# Tuning a minibinder against Ehrlichia chaffeensis ribonuclease 3

The target is ribonuclease 3 from Ehrlichia chaffeensis.

Target sequence: MIESISKIIKYNFKNPQLLNEALTHPSLVSKDTLKFNYERLEFLGDAVLNIVISEMLFNIFPKDTEGNLAKKKTALVCGNKLVEVAQSINLGQFIMMSDGERACGGINNFRNLENALEALIGAIYLDGGFTAAQDFIYLFWEHSATHMNVPPQDAKTILQELVQGKRLPAPAYHTIDKSGPDHNPTFTVEVRIPSYQAIQATGHNKKLAEQKAASLMLNQIHNKTK

Starting binder sequence: SREERLEEIIRRAKAAIRRGDFEGVYQVLGEIDDEEDFLDAAAALIAFIPEEIEDEEEQERLLVELSYGLARARRQARRRARRRRRR

The predicted pose of the binder on its target:
């Protein structure tokens, strides 16, 4: 069992208790010890994952703006990606949990998979150091990171293409207000498309306000075509 | 009907978002073979997240995650549409 997972993750634990702890779901309440489940390792693993992914993206995309790097990082450290990686190694089969948790589908529960995977990263970091954690993260994330050249399909992009397909003019965005303190402003943006009600939205910067306005306009358009 | 099928696909995708199953979202969107239907489904999902999720940080995180997943799923839908036009 331990030997089987070691081959999959390509790491051999020096302290197998760290591996056991990382694979112990909180549903296994120990009467005699509160430190045997994966929650503390999960906390640590989250930090390790974020720093490794940030450095990876910094090096792969040297010409990206901070904003583009942040978008890529969010996609790579999100629950969806964590679940994908956890499923690729069948992590759920190795998680120790109560009979009740297992009967409720705990082996396939996305939150359990996310948390255990982060805990596993934390355990590798404590056992083998930063380089060991980095190697593990590269094994499962590097391919996805290097192929993030595809532009994201965000609300503004979808709205632009949807109106183009309807042979309407491109959406017109206007900043109509900026309020709040200079270090934390709130922008109000309006989007207009002929034949639809103008939509206003706010955000902490102009781009976010525009994305929110586009999202609300997409909702209006979707409901009208029904 | 086509509209009823699309609404069913959107409902299943929304349920997958509630579960945090974004791979399931992309699989369900993969059932869409029409470009306009894909854009309609994408629009519905993007609009859904601010309605469903109260926390603004969580909203922003999910919308970014969705935007990259939509790019992947859309590429697959375009490939299927091109193959059908060439027949």
């Amino acid at each position: 069992m331990i030997e089987s997972i070691s081959k999959i993750i390509k790491y051999n634990f020096k302290n197998p208790q760290l591996l056991n702890e990382a694979l112990t779901h909180p549903s296994l309440v120990s009467k005699d010890t509160l430190k045997f489940n994966y929650e503390r390792l999960e906390f640590l693993g989250d930090a390790v994952l974020n720093i490794v992914i940030s450095e990876m993206l910094f090096n792969i995309f040297p010409k990206d703006t901070e904003g583009n790097l942040a978008k890529k990082k969010t996609a790579l450290v999100c629950g969806n990606k964590l679940v994908e990686v956890a499923q690729s190694i069948n992590l759920g089969q190795f998680i120790m949990m109560s009979d009740g948790e297992r009967a409720c589908g705990g082996i396939n529960n996305f939150r359990n998979l996310e948390n255990a995977l982060e805990a596993l990263i934390g355990a590798i970091y404590l056992d083998g150091g930063f380089t060991a954690a980095q190697d593990f993260i590269y094994l499962f994330w590097e391919h996805s990171a290097t192929h993030m050249n595809v532009p994201p399909q965000d609300a503004k992009t979808i709205l632009q293409e949807l109106v183009q397909g309807k042979r309407l003019p491109a959406p017109a965005y206007h900043t109509i207000d900026k309020s709040g303190p200079d270090h934390n402003p709130t922008f109000t943006v309006e989007v207009r498309i002929p034949s639809y009600q103008a939509i206003q939205a706010t955000g902490h910067n102009k781009k976010l306000a525009e994305q929110k306005a586009a999202s609300l306009m997409l909702n209006q358009i979707h409901n009208k075509t029904k | 009907s086509r509209e009823e099928r699309l609404e069913e696909i959107i409902r299943r995708a929304k349920a997958a978002i509630r579960r945090g199953d974004f791979e399931g979202v992309y699989q369900v969107l993969g059932e869409i073979d029409d470009e306009e239907d894909f854009l309609d489904a994408a629009a519905a999902l993007i609009a859904f997240i601010p309605e469903e999720i109260e926390d603004e940080e969580e909203q922003e995180r999910l919308l970014v995650e969705l935007s990259y997943g939509l790019a992947r799923a859309r590429r697959q839908a375009r490939r299927r549409a091109r193959r059908r036009r060439r027949r």

All structures and binding outcomes here are computed, and none is measured.

## A71P

What does proline do in the binder's fourth helix? It replaces Ala71, whose contacts are unknown because the starting design, our baseline, has no reliable docked position.

Predicted affinity decreases. The mutant is just as hard to place, so contacts offer no explanation, and the baseline stays.

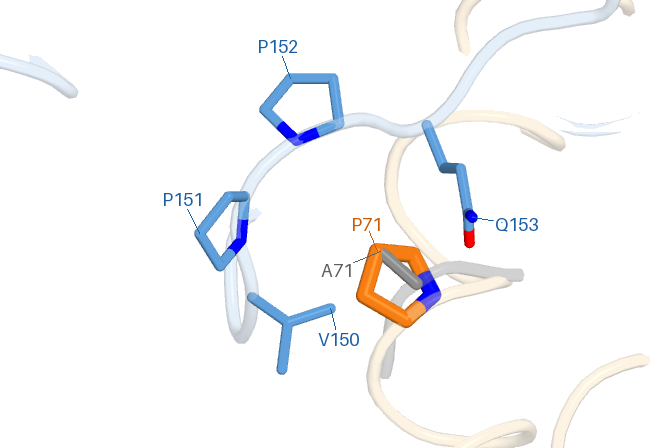
A71P, with the old binder overlaid on the new pose near target Val150 to Gln153; old side chains are gray, new ones orange and target residues blue. Throughout, dashed lines are the polar contacts of just the one model drawn; a bond that most other predictions lack is treated as absent in the text.

## E60I + A71E

What if the same helix loses an acid at Glu60 and gains one at Ala71? Neither has a known partner yet.

Again predicted affinity decreases. With no dependable pose, we cannot say why, and neither swap is kept.

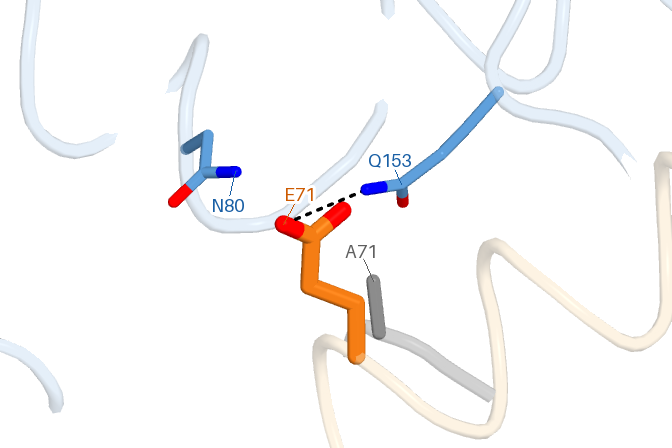
A71E near target Asn80 and Gln153, with the old binder overlaid on the new pose.

## I46Y + A71P

How does the proline fare alongside a tyrosine in the binder's third helix? Ile46, like Ala71, has no established contacts.

Predicted affinity increases, and this mutant becomes the baseline. Tyr46 hydrogen-bonds to the backbone of target Gln153 and rests against Asp154, Ala155 and Ile158, while its own backbone bonds to target Ser215. Pro71 meets target Val150 and Gln153. Since proline alone did not help, tyrosine makes the difference here, probably by pairing a broad ring with a polar tip.

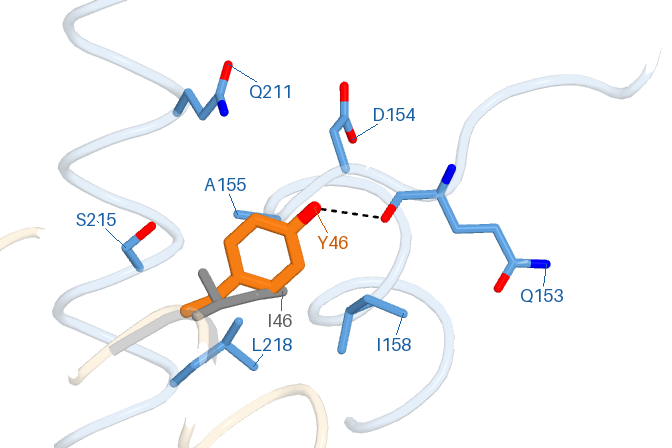
I46Y among target Gln153, Asp154, Ala155, Ile158 and Ser215.

## A44L + S67N

Is there room for two larger side chains? Binder Ala44 touches target His222, while binder Ser67 makes a backbone-to-backbone hydrogen bond with target Gln153 and lies against Asp154.

Predicted affinity decreases sharply, and the pair is dropped. The mutant no longer docks convincingly. Crowding is possible, but neither swap can be singled out.

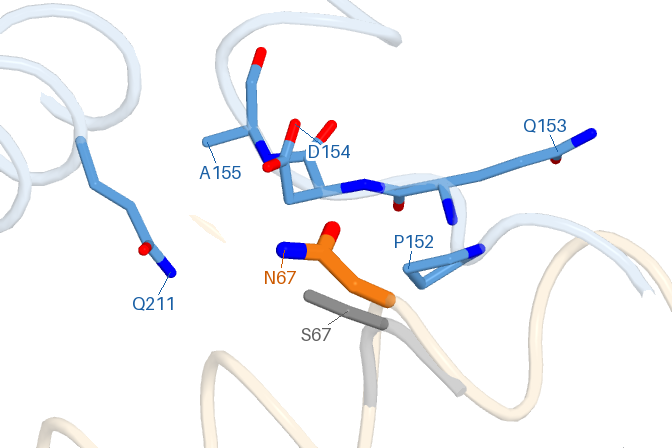
S67N overlaid on the earlier pose, near target Gln153, Asp154 and Gln211.

## A43G + A44L

Suppose one binder alanine shrinks while its neighbor grows? Ala43 sits against target Leu218, and Ala44 against target His222.

The result is a large decrease in predicted affinity, with no trustworthy pose, so the baseline holds. Leu44 features in both recent setbacks, but never alone, and glycine could also loosen the helix.

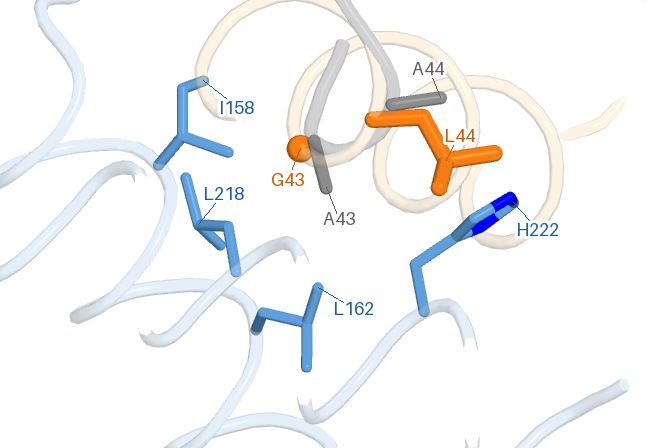
A43G + A44L overlaid on the earlier pose, near target Leu218 and His222.

## L39A + A42S

What happens when the third helix becomes less hydrophobic? Binder Leu39 covers target Ile158, Glu161 and Leu162, and binder Ala42 also touches Ile158.

Predicted affinity decreases steeply, the docking becomes uncertain, and both swaps are discarded. Shortening one side chain and making the other polar probably leaves this greasy target patch poorly covered.

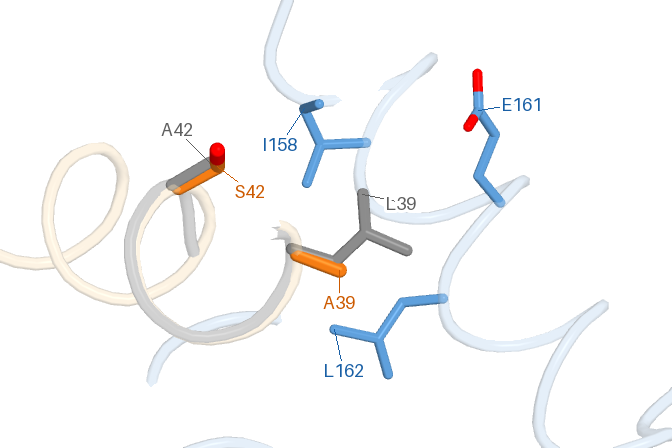
L39A + A42S overlaid on the earlier pose, beside target Ile158, Glu161 and Leu162.

## L39F + E56N + P71N

Can a ring and two amides serve instead? Binder Leu39 lies on the target's Ile158 patch, binder Glu56 forms a salt bridge with target Lys212, and binder Pro71 contacts target Val150 and Gln153.

A large decrease in predicted affinity leaves the baseline unchanged. No clear pose survives. The missing charge, a misfitting ring or lost proline packing could each contribute.

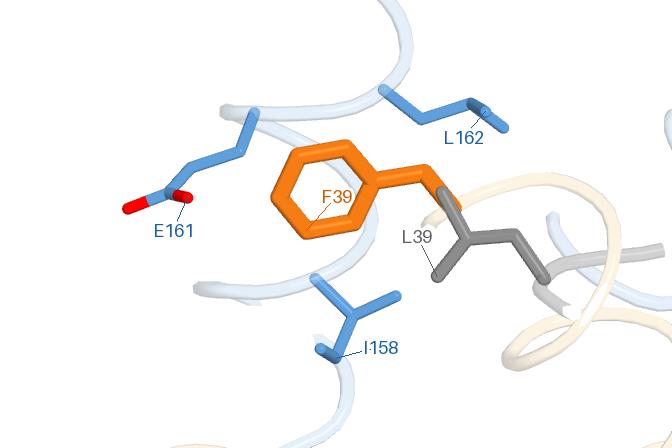
L39F beside target Ile158, Glu161 and Leu162.

## A43G + L63F + S67N

What if two swaps seen earlier join a phenylalanine in the fourth helix? Binder Ala43 touches target Leu218, binder Leu63 has no consistent partner, and binder Ser67 meets target Gln153 and Asp154.

Here predicted affinity increases, and all three enter the baseline. Phe63 lies against target Leu208, Gln211, Lys212 and Ser215. Asn67 keeps the backbone bond and adds a hydrogen bond to target Gln211, while Gly43 only grazes target Ser215 and Leu218. Elsewhere, binder Asp40 and Pro50 reach target His222 and Lys212 respectively, and contacts with target Asn80 and Phe110 disappear.

The ring plausibly fills unused space, though no swap is isolated. Evidently Gly43 and Asn67 are tolerable in this company.

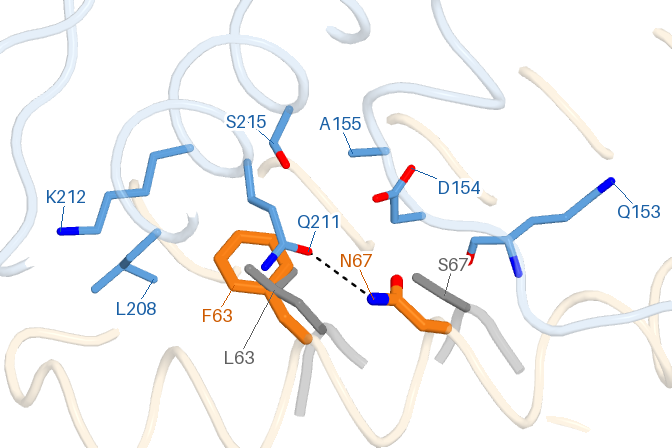
S67N and L63F near target Gln153, Asp154, Leu208, Gln211, Lys212 and Ser215.

## E36M

Does it matter what occupies binder position 36? Glu36, in the third helix, makes no lasting contact with the target.

With methionine there, predicted affinity increases, and the swap is kept. Met36 settles against target Leu162 and Gly165, where a flexible, nonpolar chain likely suits the surface better than a carboxylate. Binder Gln59 also gains packing with target Lys212, although binder Glu7 loses its salt bridge to target Lys226.

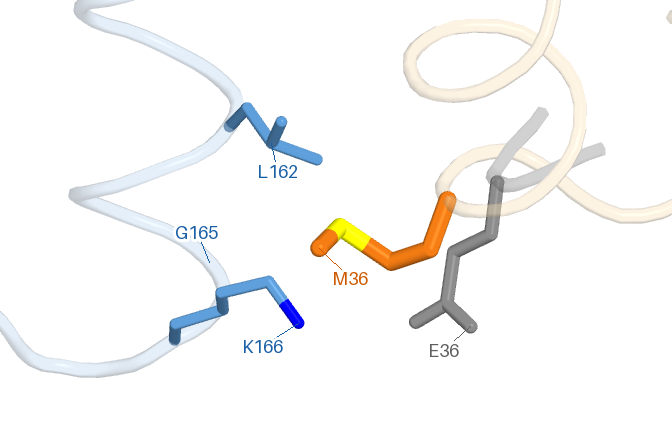
E36M beside target Leu162, Gly165 and Lys166.

## Y46I + Q59V + P71G

How do three smaller residues perform? Binder Tyr46 bonds to the backbone of target Gln153 and packs broadly around it, binder Gln59 hydrogen-bonds to target Lys212, and binder Pro71 touches target Pro152 and Gln153.

Predicted affinity decreases greatly, and none is adopted. The mutant cannot be placed with confidence. Isoleucine and valine cannot make those side-chain hydrogen bonds, and glycine offers little to pack, so the damage may be shared.

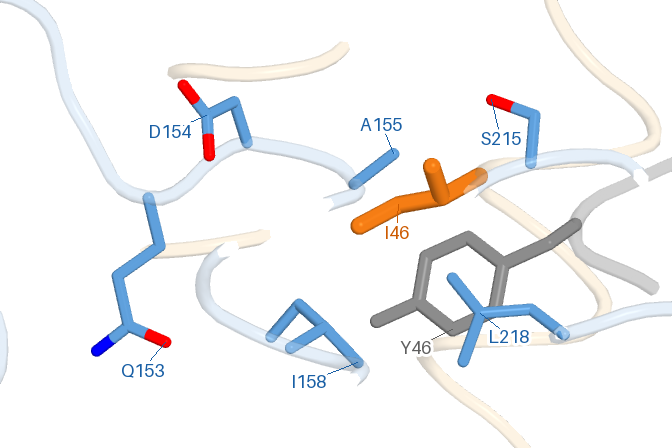
Y46I among target Gln153, Asp154, Ala155, Ile158, Ser215 and Leu218.

## N67Y + R75Y

Would more tyrosines suit the target loop? Binder Asn67 holds the backbone of target Gln153 and touches Asp154, while binder Arg75 leans on target Val150.

This mutant shows a large decrease in predicted affinity and is set aside. Its pose is unreliable. A ring may be too bulky where two backbones meet, though the Arg75 swap could also be responsible.

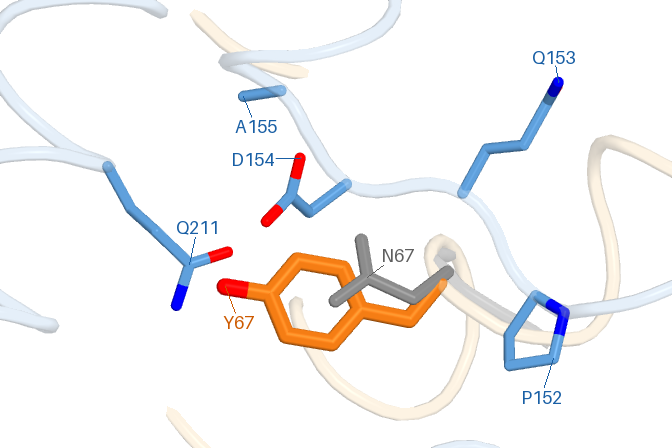
N67Y overlaid on the earlier pose, near target Pro152 to Ala155 and Gln211.

## N67S + P71A

What about restoring two starting residues? Binder Asn67 and Pro71 together contact the target loop from Pro152 to Asp154.

Predicted affinity decreases markedly, with no secure docking, so both stay as they are. Serine at 67 supported a pose earlier, which casts suspicion on losing the proline, but the surrounding sequence has changed since then.

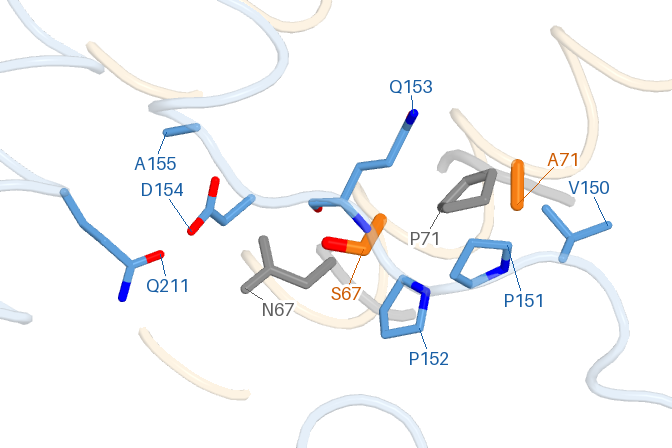
N67S + P71A overlaid on the earlier pose, along target Val150 to Ala155.

## D40E

How much can one extra methylene matter? Binder Asp40 packs against target His222 and hydrogen-bonds to it.

Predicted affinity decreases, and aspartate stays. Glu40 leaves the histidine and forms a salt bridge with target Lys166. The shorter acid seems better matched to His222, and the new ion pair apparently does not repay the loss.

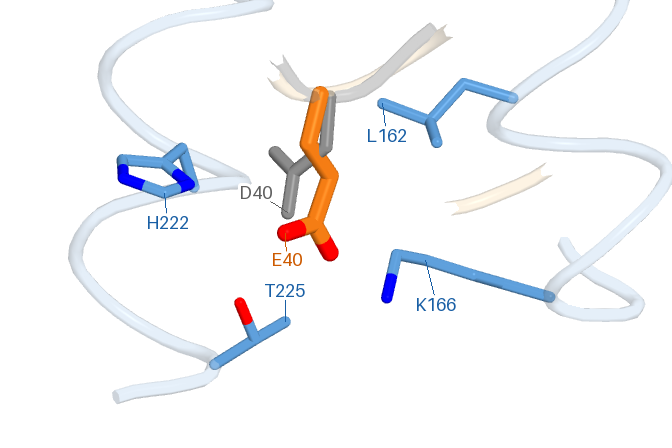
D40E among target Leu162, Lys166, His222 and Thr225.

## Q59T + R74E

What follows from shortening one polar residue and reversing another's charge? Binder Gln59 bonds to target Lys212, while binder Arg74 hydrogen-bonds to target Gln153 and forms a salt bridge with Glu161.

The decrease in predicted affinity is large, and the baseline remains. No convincing pose emerges. Glu74 would probably repel target Glu161, and Thr59 may fall short of the lysine.

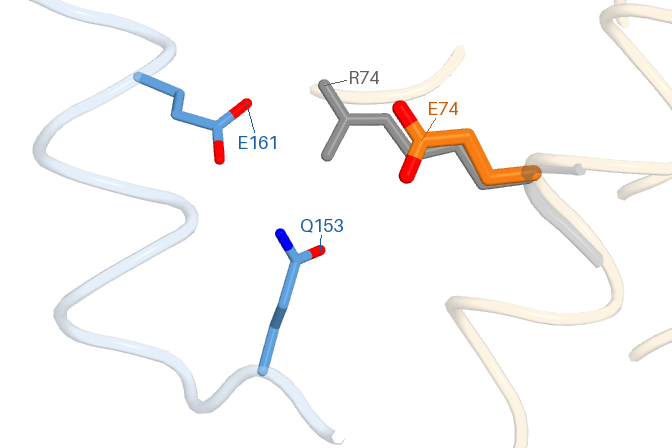
R74E overlaid on the earlier pose, near target Gln153 and Glu161.

## M36A + E56Y

Can the binder trade bulk at one site for bulk at another? Its Met36 touches target Leu162 and Gly165. Its Glu56 contacts target Gly203 and Leu208, hydrogen-bonds to His204 and pairs with Lys212.

Predicted affinity decreases heavily, the pose becomes doubtful, and the mutant is rejected. Alanine likely gives up methionine's packing, while tyrosine cannot supply the salt bridge. Their separate costs are unknown.

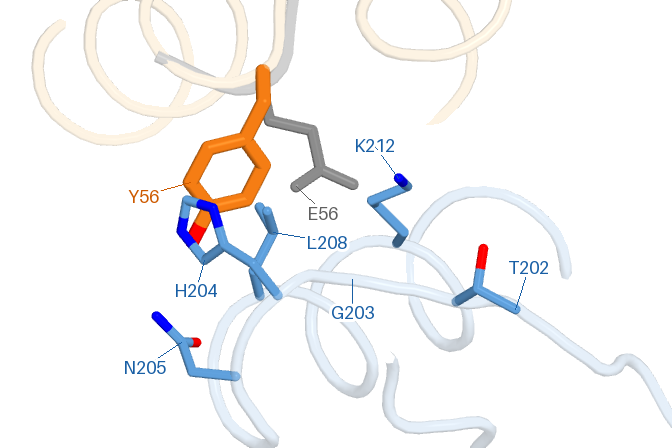
E56Y overlaid on the earlier pose, near target His204, Leu208 and Lys212.

## R74M

Is a long, neutral chain enough at binder position 74? Arg74 currently links target Gln153 and Glu161.

Predicted affinity decreases substantially, so arginine is retained. Met74 merely brushes target Gln153, Ile158 and Glu161, and binder Arg78 takes over the salt bridge. Binder Tyr46 and Asn67 both lose their bonds to the Gln153 backbone, and binder Pro71 leaves target Pro152. This lone swap suggests that arginine's charged tip helps hold the target loop in place for its neighbors.

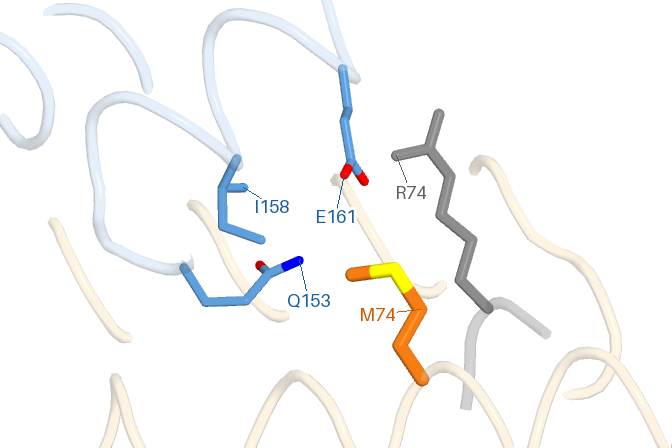
R74M near target Gln153, Ile158 and Glu161.

## A44L + P50V

How does leucine at 44 behave with valine further along the third helix? Binder Ala44 now has no regular partner, and binder Pro50 touches target Lys212, Ser215 and Leu216.

Predicted affinity increases, and both swaps join the baseline. Leu44 packs against target Asn219 and His222, while Val50 keeps target Lys212 and Leu216. Binder Met36, Glu51 and Leu70 gain contacts with target Lys166, Leu216 and Ile158 respectively, although binder Tyr46 leaves Ile158.

Leu44 appeared in two earlier setbacks, so its value may depend on context. Removing the proline might let the helix accommodate it, but other swaps have accumulated too.

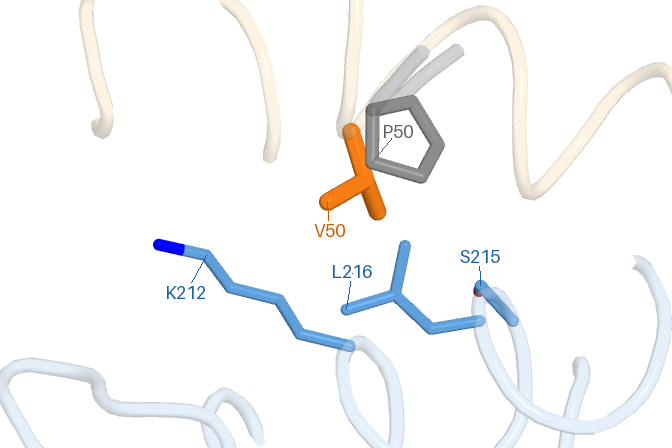
P50V beside target Lys212, Ser215 and Leu216.

## What this target favors

That last mutant is the best overall, with a confidently modelled interface and far higher predicted affinity than the start. It carries E36M + A43G + A44L + I46Y + P50V + L63F + S67N + A71P.

Final binder sequence: SREERLEEIIRRAKAAIRRGDFEGVYQVLGEIDDEMDFLDAAGLLYAFIVEEIEDEEEQERLFVELNYGLPRARRQARRRARRRRRR

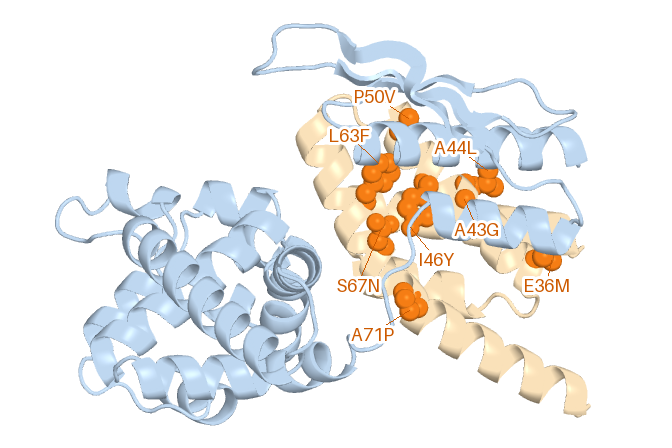
The final complex, with the target pale blue, the binder pale orange and side chains changed from the start as orange spheres.

The predictions favor a binder whose third and fourth helices hold the target loop around Gln153 and cover the nearby helices. At that loop, they favor binder Tyr46 for its ring and hydroxyl, a compact polar residue such as Asn67, and Pro71, which appears useful alongside the tyrosine. Binder Arg74 supplies a positive charge opposite target Glu161.

On the target helices, they favor nonpolar side chains: binder Met36 and Leu39 over target Leu162, Phe63 over target Leu208, Val50 over target Leu216, and Leu44 by target His222. Polar contacts complete the interface, with the short acid of binder Asp40 at target His222, binder Glu56 and Gln59 at target Lys212, and binder Glu56 and Glu60 at target His204.

The clearest things to avoid, by these predictions, are removing the charge at binder position 74 and lengthening the acid at 40. Evidence from combined swaps also argues against shrinking 36, 39 or 46, neutralizing 56, or placing a ring at 67. Binder Glu35 remains close to the like-charged target Glu161, a possible weakness that no mutant tests.